The target was a DUF4276 family protein from Methylobacterium, possibly a single domain of it, and the binder was a 125-residue nanobody.

Target sequence: MSWLVVGLFSEGPTDRRFLPRIVYRTLLGIVQAEAARAVELQEDIVAYIEKPNAERAELVCRDRESVDLFVIHADASRSLVDQIEARLIGQVRASARAACAMTEARIVPLIPVRETEAWMLADPDAVARVFGFSAWPERVAVSWYPERAETVEDPKRTLTEAVRALFGGRKARRVPGPEGLFDQIAEEIDLRRLARLPSYQQFEADLRSGLGALGILRRAP

Starting nanobody: QVQLQESGGGTVQPGGSLKLSCSAAPEIASRITNMGWFRQAPGQEREFVAGIIRSAGSTYYADSVKGRFTISRDNAMNAVYLQMNSVKAEDTAVYYCAARLSNPDGSATGGKEYWGQGTQVTVSS

Structure prediction before any mutation:
Amino acid sequence: MSWLVVGLFSEGPTDRRFLPRIVYRTLLGIVQAEAARAVELQEDIVAYIEKPNAERAELVCRDRESVDLFVIHADASRSLVDQIEARLIGQVRASARAACAMTEARIVPLIPVRETEAWMLADPDAVARVFGFSAWPERVAVSWYPERAETVEDPKRTLTEAVRALFGGRKARRVPGPEGLFDQIAEEIDLRRLARLPSYQQFEADLRSGLGALGILRRAP
Amino acid sequence: QVQLQESGGGTVQPGGSLKLSCSAAPEIASRITNMGWFRQAPGQEREFVAGIIRSAGSTYYADSVKGRFTISRDNAMNAVYLQMNSVKAEDTAVYYCAARLSNPDGSATGGKEYWGQGTQVTVSS
């Protein structure tokens, strides 16, 4: 039986509330469907909080015997995968390979377009449920296309305004901001709706590549 | 042959505290990369509780115990402890110590695992 340990490099407290649960649920789905052997997963991750890019390869090398996969979160500025953010993660991969012979596929990019909130916008019904609604109310317009949530120019503002709209706009100042409930949104979100987003598809593919490099996955027929 | 030995189990009232200990045999201690606690209630699958890594001492927890339980270790990774605070009826289970060892080639992938015999924790009024 394999005991799989995952680390997550994240930038701020809101990402720490949302991303660990999404990483866990995505891993669980892949392992349940594709693992060649039994795998024990933790629900929590080894946290690497606000670490400068220059320090990341050293931390990867320090922990490479204890942590099987290192997920590195970065927000892409304007594209599906911003070349700058992907290049910076590529530098961590190359440096860790040079310093400690680290297998590059064990370093897994997680790069939402613009902001992590873009992934939450993929499932407005999950957001509504967290705030006590059975589904997104028909009388409250969803001002974006959830299947194209990565085209939203300002996902954070869009999410905040959408929650305010659930509670009648101005009354929303008496409702806790959505950031306090990101862990609940991560639990409620339908991963199939996330899977419509190219940035999540890329994360899932890179996660499979890492699991494959660890020898965990069955070969497809 | 016993490679991991748990102790400290017993009966505790809801809201109370209990500390579990696990010691590793000397012949495996230097190769341990991770230690942790798992638990199994009657009729349930075994579930993860808490873990700690050798290199940095970083800890991680199941959501159900986060903020109530604390895992710790000695510096040599010869022993691991689980401080259980604010215990609840659903914490009633057999608690197993587990250790993961590095592969001989130094990789972190799927190395040999050892499990203790288990220690019973019962939370009752």

The site on the target took in the N-terminal strand around Trp3, the stretch from Glu40 to Val46, a helix and loop running from Arg62 to Asp68, and nearby Arg106 and Leu214. Numbering is sequential along each chain and follows no antibody scheme. Every structure and outcome here was computed, not measured.

The first variant changed the binder's Gly36 to Asp, Tyr60 to Lys and Gly110 to Leu. Gly36 in CDR1 had grazed the target's Trp3, Tyr60 in CDR2 had rested on its Gln42, Asp44 and Val46, and Gly110 in CDR3 had no lasting contact. With these changes, the binder was predicted to bind far less tightly, and the starting design remained the running best. No reliable complex emerged. A charge beside the tryptophan or the loss of the tyrosine ring could have been responsible, but the changes were not separated.

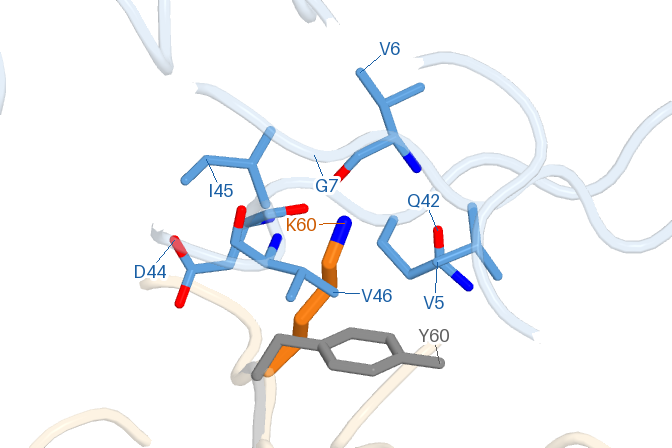
Tyr60 to Lys, overlaid on the earlier pose near the target's Gln42, Asp44 and Val46, with the old side chain gray, the new one orange and target residues blue. In every panel, a dashed line is a polar contact in that particular model; the discussion ignores those that don't recur across predictions.

Next came Arg100 to Ser, in CDR3. The arginine had lain against the target's Trp3, hydrogen-bonded to the backbone of Trp3, Glu65 and Ser66, and formed a salt bridge with Asp68. Set against the running best, this variant was a far weaker predicted binder and was dropped. It could not be placed dependably on the target, probably because serine is too short and lacks the charge to pair with Asp68.

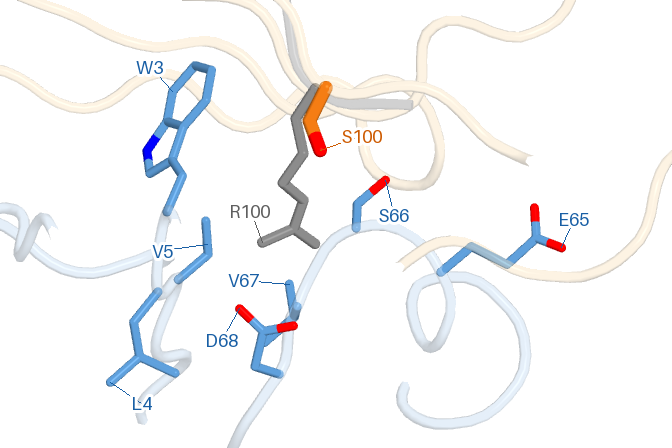
Arg100 to Ser, overlaid on the earlier pose near the target's Trp3, Glu65, Ser66 and Asp68.

Arg100 to Leu replaced the same link to the target's Trp3 and Asp68 with a hydrophobic side chain. On this prediction, the change would make binding far weaker, so it was discarded. Again the binding mode was uncertain. Leucine could in principle cover a tryptophan, but its side chain offers neither hydrogen bonds nor charge, which suggested that bulk alone was insufficient.

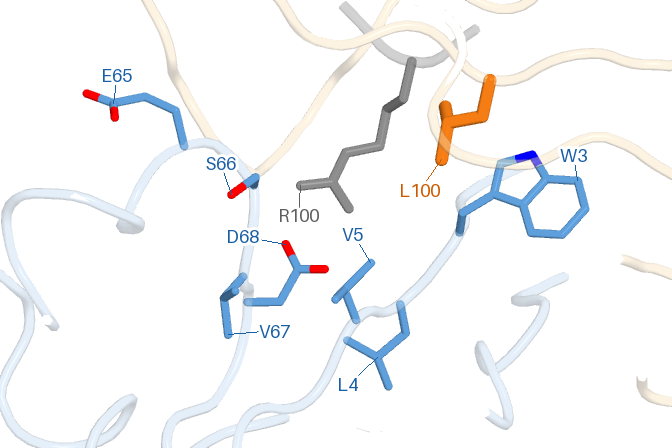
Arg100 to Leu beside the target's Trp3, Ser66 and Asp68.

Another variant combined Thr33 to Gln, Arg100 to Ile and Glu113 to Thr. Besides the arginine's contacts, these positions had supplied Thr33's contact with the target's Glu65 and backbone hydrogen bond to Ser66, and Glu113's contact with Ser2 and hydrogen bond to the Trp3 backbone. The binder was expected to bind far less tightly, and none of the changes was kept. No trustworthy pose was found. Losing the charge at position 100 would have been explanation enough, so the other changes could not be judged.

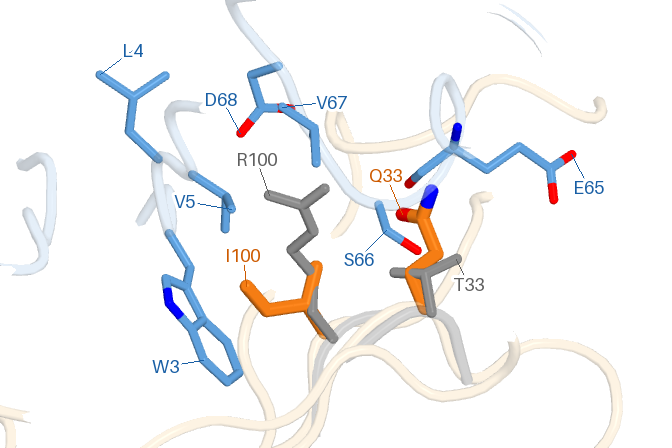
Arg100 to Ile and Thr33 to Gln, overlaid on the earlier pose near the target's Trp3, Glu65, Ser66 and Asp68.

Arg100 to Lys put an amine in place of the guanidinium that had reached the target's Asp68 and neighbouring backbone. This variant was a stronger predicted binder and became the running best. Lysine kept the salt bridge and both the contact and hydrogen bond with Trp3, gave up the bonds to Glu65 and Ser66, and added contact with Val5. Elsewhere, the binder's Arg46 and Trp115 met the target's Glu40, while its Glu113 lost the bond to Trp3. A long, positive side chain seemed to be the requirement, and the slimmer one may have let the framework settle closer.

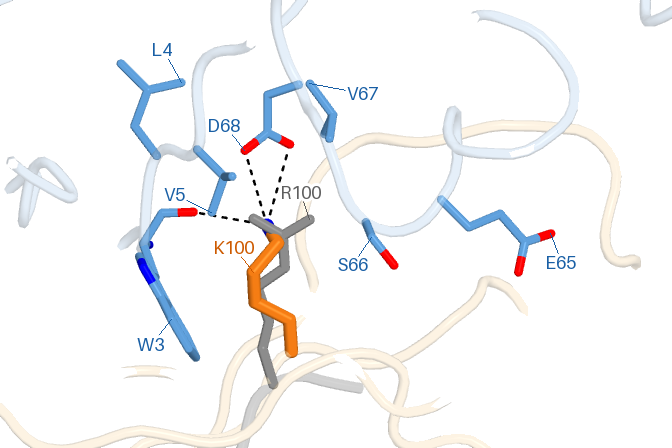
Arg100 to Lys beside the target's Trp3, Val5 and Asp68.

On that background came Asn34 to Tyr, Gly36 to Tyr and Glu113 to Ser. Asn34 in CDR1 had touched the target's Trp3 and hydrogen-bonded to Ser66, Gly36 had brushed Trp3, and Glu113 had leaned on Ser2. On this prediction, the changes would make binding far weaker, and they were set aside. The complex could not be modelled with confidence. The added rings may have crowded Trp3 and disrupted the bonding to Ser66, though no change was tested alone.

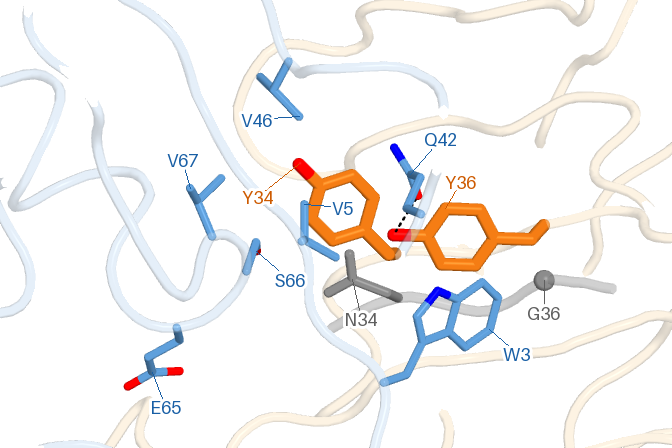
Asn34 to Tyr and Gly36 to Tyr near the target's Trp3, Val5 and Ser66.

The following variant carried Ile53 to Leu in CDR2, with Thr109 to Leu and Gly110 to Pro in CDR3. Ile53 had sat against the target's Ser66, Thr109 had skimmed its Arg106 and Leu214, and Gly110 had no regular partner. With these changes, the binder was predicted to bind more tightly, and all were carried forward. Leu53 still met Ser66, while Leu109 and Pro110 made no persistent contact, so the contacts did not explain the gain. Proline may have stiffened the loop, but no single change could be credited.

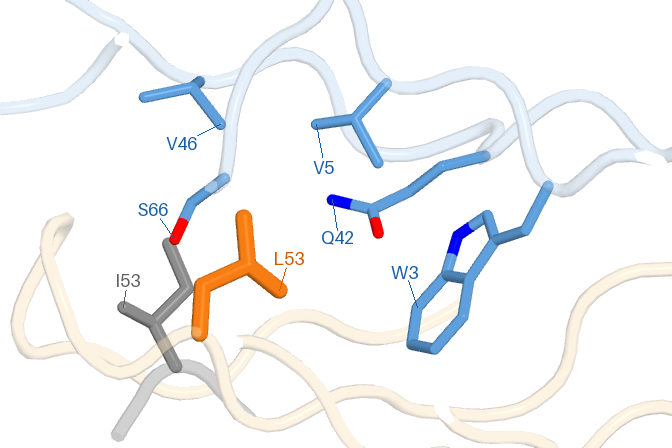
Ile53 to Leu near the target's Val46 and Ser66.

Ala108 to Gly removed a CDR3 methyl group that, in the running best, had no consistent contact with the target. The variant was a roughly equivalent predicted binder and was not adopted. The glycine backbone hydrogen-bonded to the target's Arg106, and the binder's Tyr60 regained a contact with Gln42. Added loop flexibility may have offset those gains.

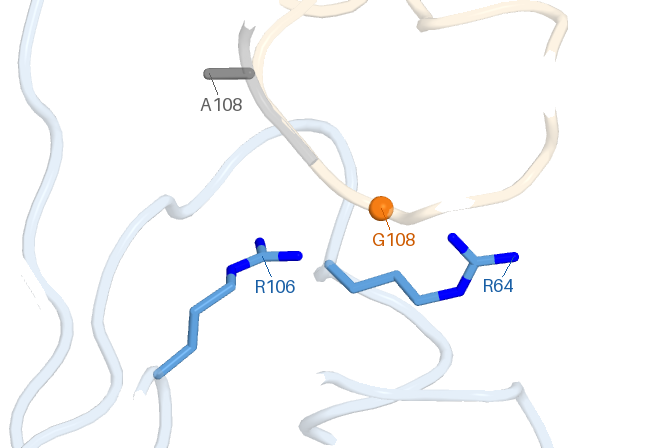
Ala108 to Gly near the target's Arg64 and Arg106, with the old binder overlaid on the new pose.

Ala108 to Gly was then combined with Leu53 to Met and Lys100 to Ile. Leu53 had touched the target's Ser66, and Lys100 had engaged Trp3, Val5 and Asp68. On this prediction, the combination would make binding far weaker, and it was dropped. No dependable pose resulted. The glycine alone had been neutral, and every uncharged residue tried at position 100 had fared badly, making isoleucine the likeliest cause, although methionine was not cleared.

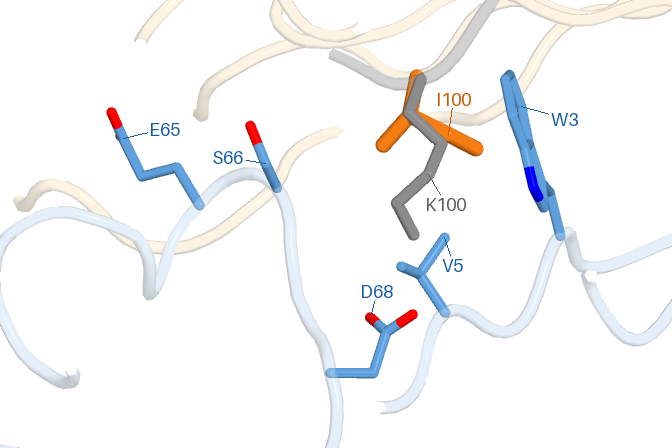
Lys100 to Ile, overlaid on the earlier pose near the target's Trp3, Val5 and Asp68.

Ala98 to Thr enlarged a residue at the base of CDR3 that had rested against the target's Trp3. With this change, the binder was expected to bind less tightly, so alanine stayed. Threonine still touched the tryptophan, but its branched, polar side chain probably fitted there less comfortably than a methyl group.

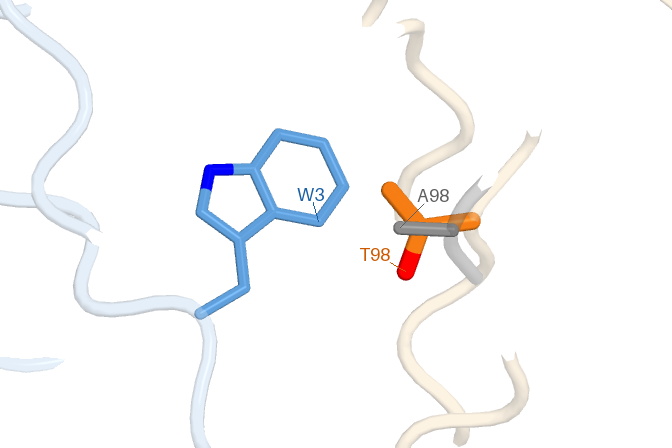
Ala98 to Thr beside the target's Trp3.

Ser102 to Ala took the hydroxyl from a CDR3 residue that had only brushed the target's Glu65. The variant was a weaker predicted binder than the running best, and serine was retained. Alanine made the same faint contact, so the interface offered no explanation. The hydroxyl may have helped to hold the loop's shape.

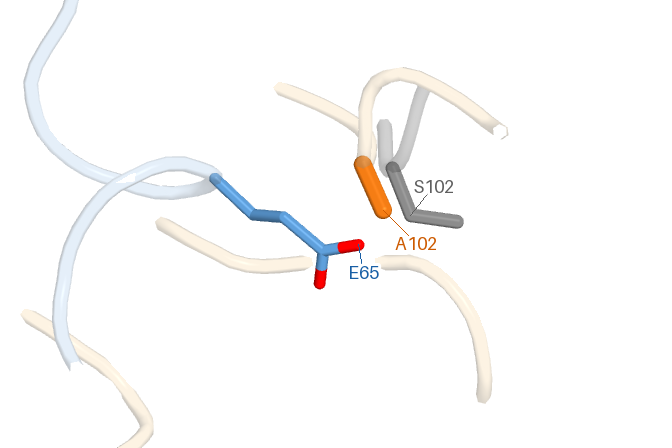
Ser102 to Ala near the target's Glu65.

Glu113 to Thr was then tried alone, at a CDR3 position where glutamate had been touching only the target's Ser2. On this prediction, the change would make binding stronger, and it entered the running best. Threonine contacted both Ser2 and Trp3 and restored the hydrogen bond to the Trp3 backbone. The binder's Pro110 now met the target's Asp68 and Arg106, and its Gly111 formed a backbone-to-backbone hydrogen bond with Glu65. A shorter, neutral residue plausibly let CDR3 approach this acidic surface. Any such benefit had apparently been masked earlier, when the same change accompanied Ile100.

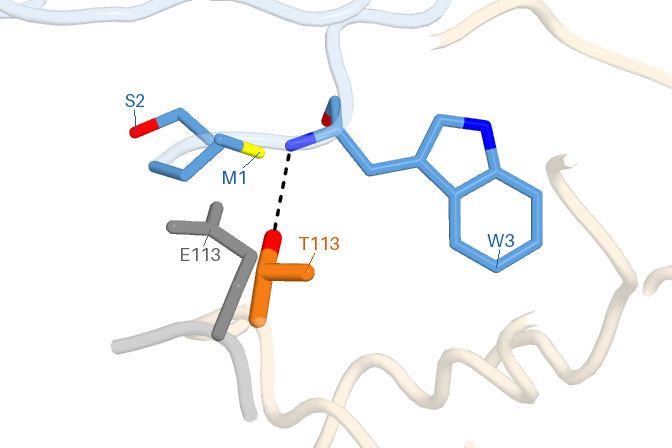
Glu113 to Thr beside the target's Met1, Ser2 and Trp3.

Ser107 to Leu altered a CDR3 residue that had lightly touched the target's Glu65. With it, the binder was predicted to bind about as tightly, and the running best stood. Leucine found no stable partner, and a few nearby contacts lapsed, including the bond from the binder's Gly111 to Glu65. The side chain probably faced solvent, where extra bulk had little to offer.

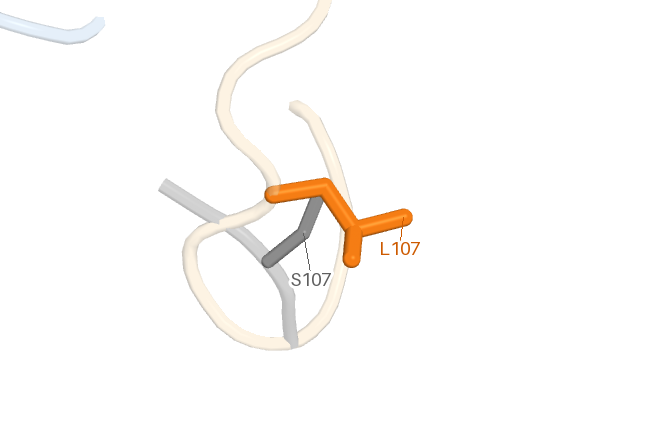
Ser107 to Leu, with the old binder overlaid on the new pose and no target residue close enough to draw.

A further CDR3 variant combined Leu101 to Ile, Pro104 to Asp and Leu109 to Asp. Leu101 and Pro104 had made no sustained target contact, while Leu109 had grazed the target's Arg64, Glu65 and Arg106. This variant was a far weaker predicted binder and was discarded. Asp109 formed a salt bridge with the target's Arg37, but the binder's Asn34 lost a hydrogen bond to Ser66, and its Arg46 left Met1 and Glu40. Removing a proline and adding negative charge may have rearranged the loop, at a cost the new salt bridge did not repay.

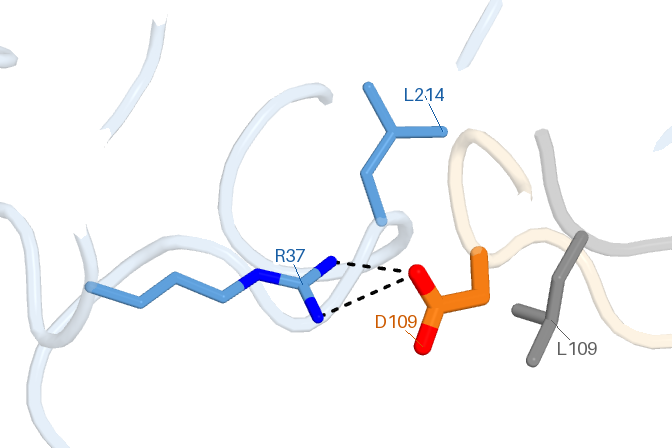
Leu109 to Asp near the target's Arg37 and Leu214, with the old binder overlaid on the new pose.

Ala108 to Arg lengthened a residue whose backbone had by now come to hydrogen-bond with the target's Arg106. On this prediction, the change would make binding about the same, and alanine was kept. Arginine preserved that bond and added contact with the target's Ala101. Since glycine had also been tolerated, this position seemed to act mainly through its backbone.

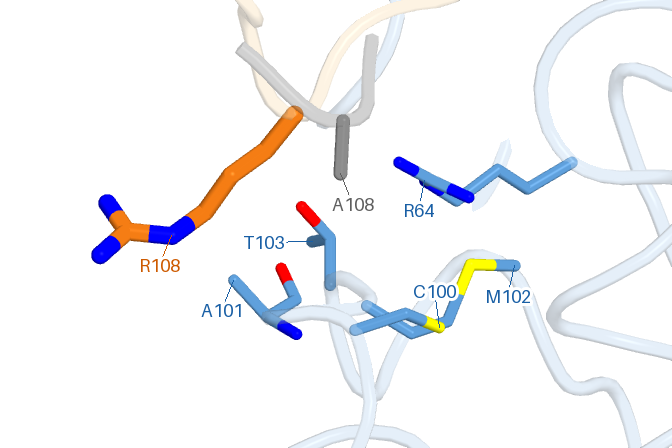
Ala108 to Arg near the target's Arg64, Cys100 and Ala101.

The best design overall carried Ile53 to Leu, Arg100 to Lys, Thr109 to Leu, Gly110 to Pro and Glu113 to Thr. It was predicted to bind far better than the starting nanobody, with a confidently modelled interface.

Final nanobody: QVQLQESGGGTVQPGGSLKLSCSAAPEIASRITNMGWFRQAPGQEREFVAGILRSAGSTYYADSVKGRFTISRDNAMNAVYLQMNSVKAEDTAVYYCAAKLSNPDGSALPGKTYWGQGTQVTVSS

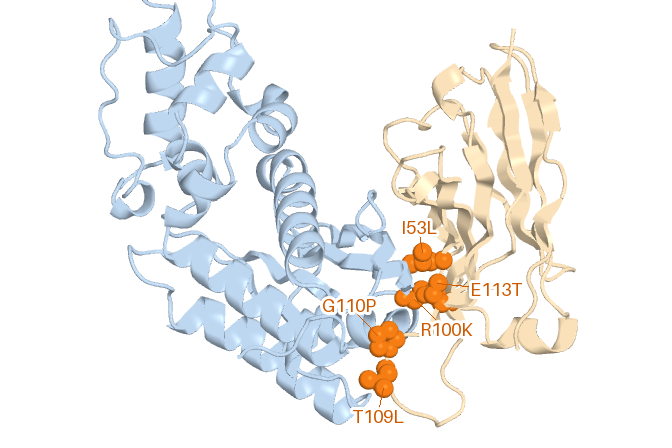
The final complex, with the target pale blue, the binder pale orange and side chains that differ from the start as orange spheres.

The predictions favored a binder built around the target's Trp3 and Asp68. Binder position 100 needed a long, positive side chain to engage both, with lysine preferred to arginine. Small alanine at 98 and neutral threonine at 113 suited the space beside Trp3, and serine was preferred to alanine at 102. The binder's Thr33, Asn34, Leu53 and Gly111 held the target's Glu65 and Ser66, while its aromatic Phe38, Phe48, Tyr60 and Trp115 covered the Glu40 to Val46 stretch and its Lys66 paired with Asp44, though these roles were not tested singly. Leu53, Leu109 and Pro110 were favored as a set, and positions 107 and 108 tolerated the changes tried. The predictions argued against an uncharged residue at 100, a larger one at 98 and, less certainly, bulky or charged additions at 34 and 36 or extra acidic residues in CDR3.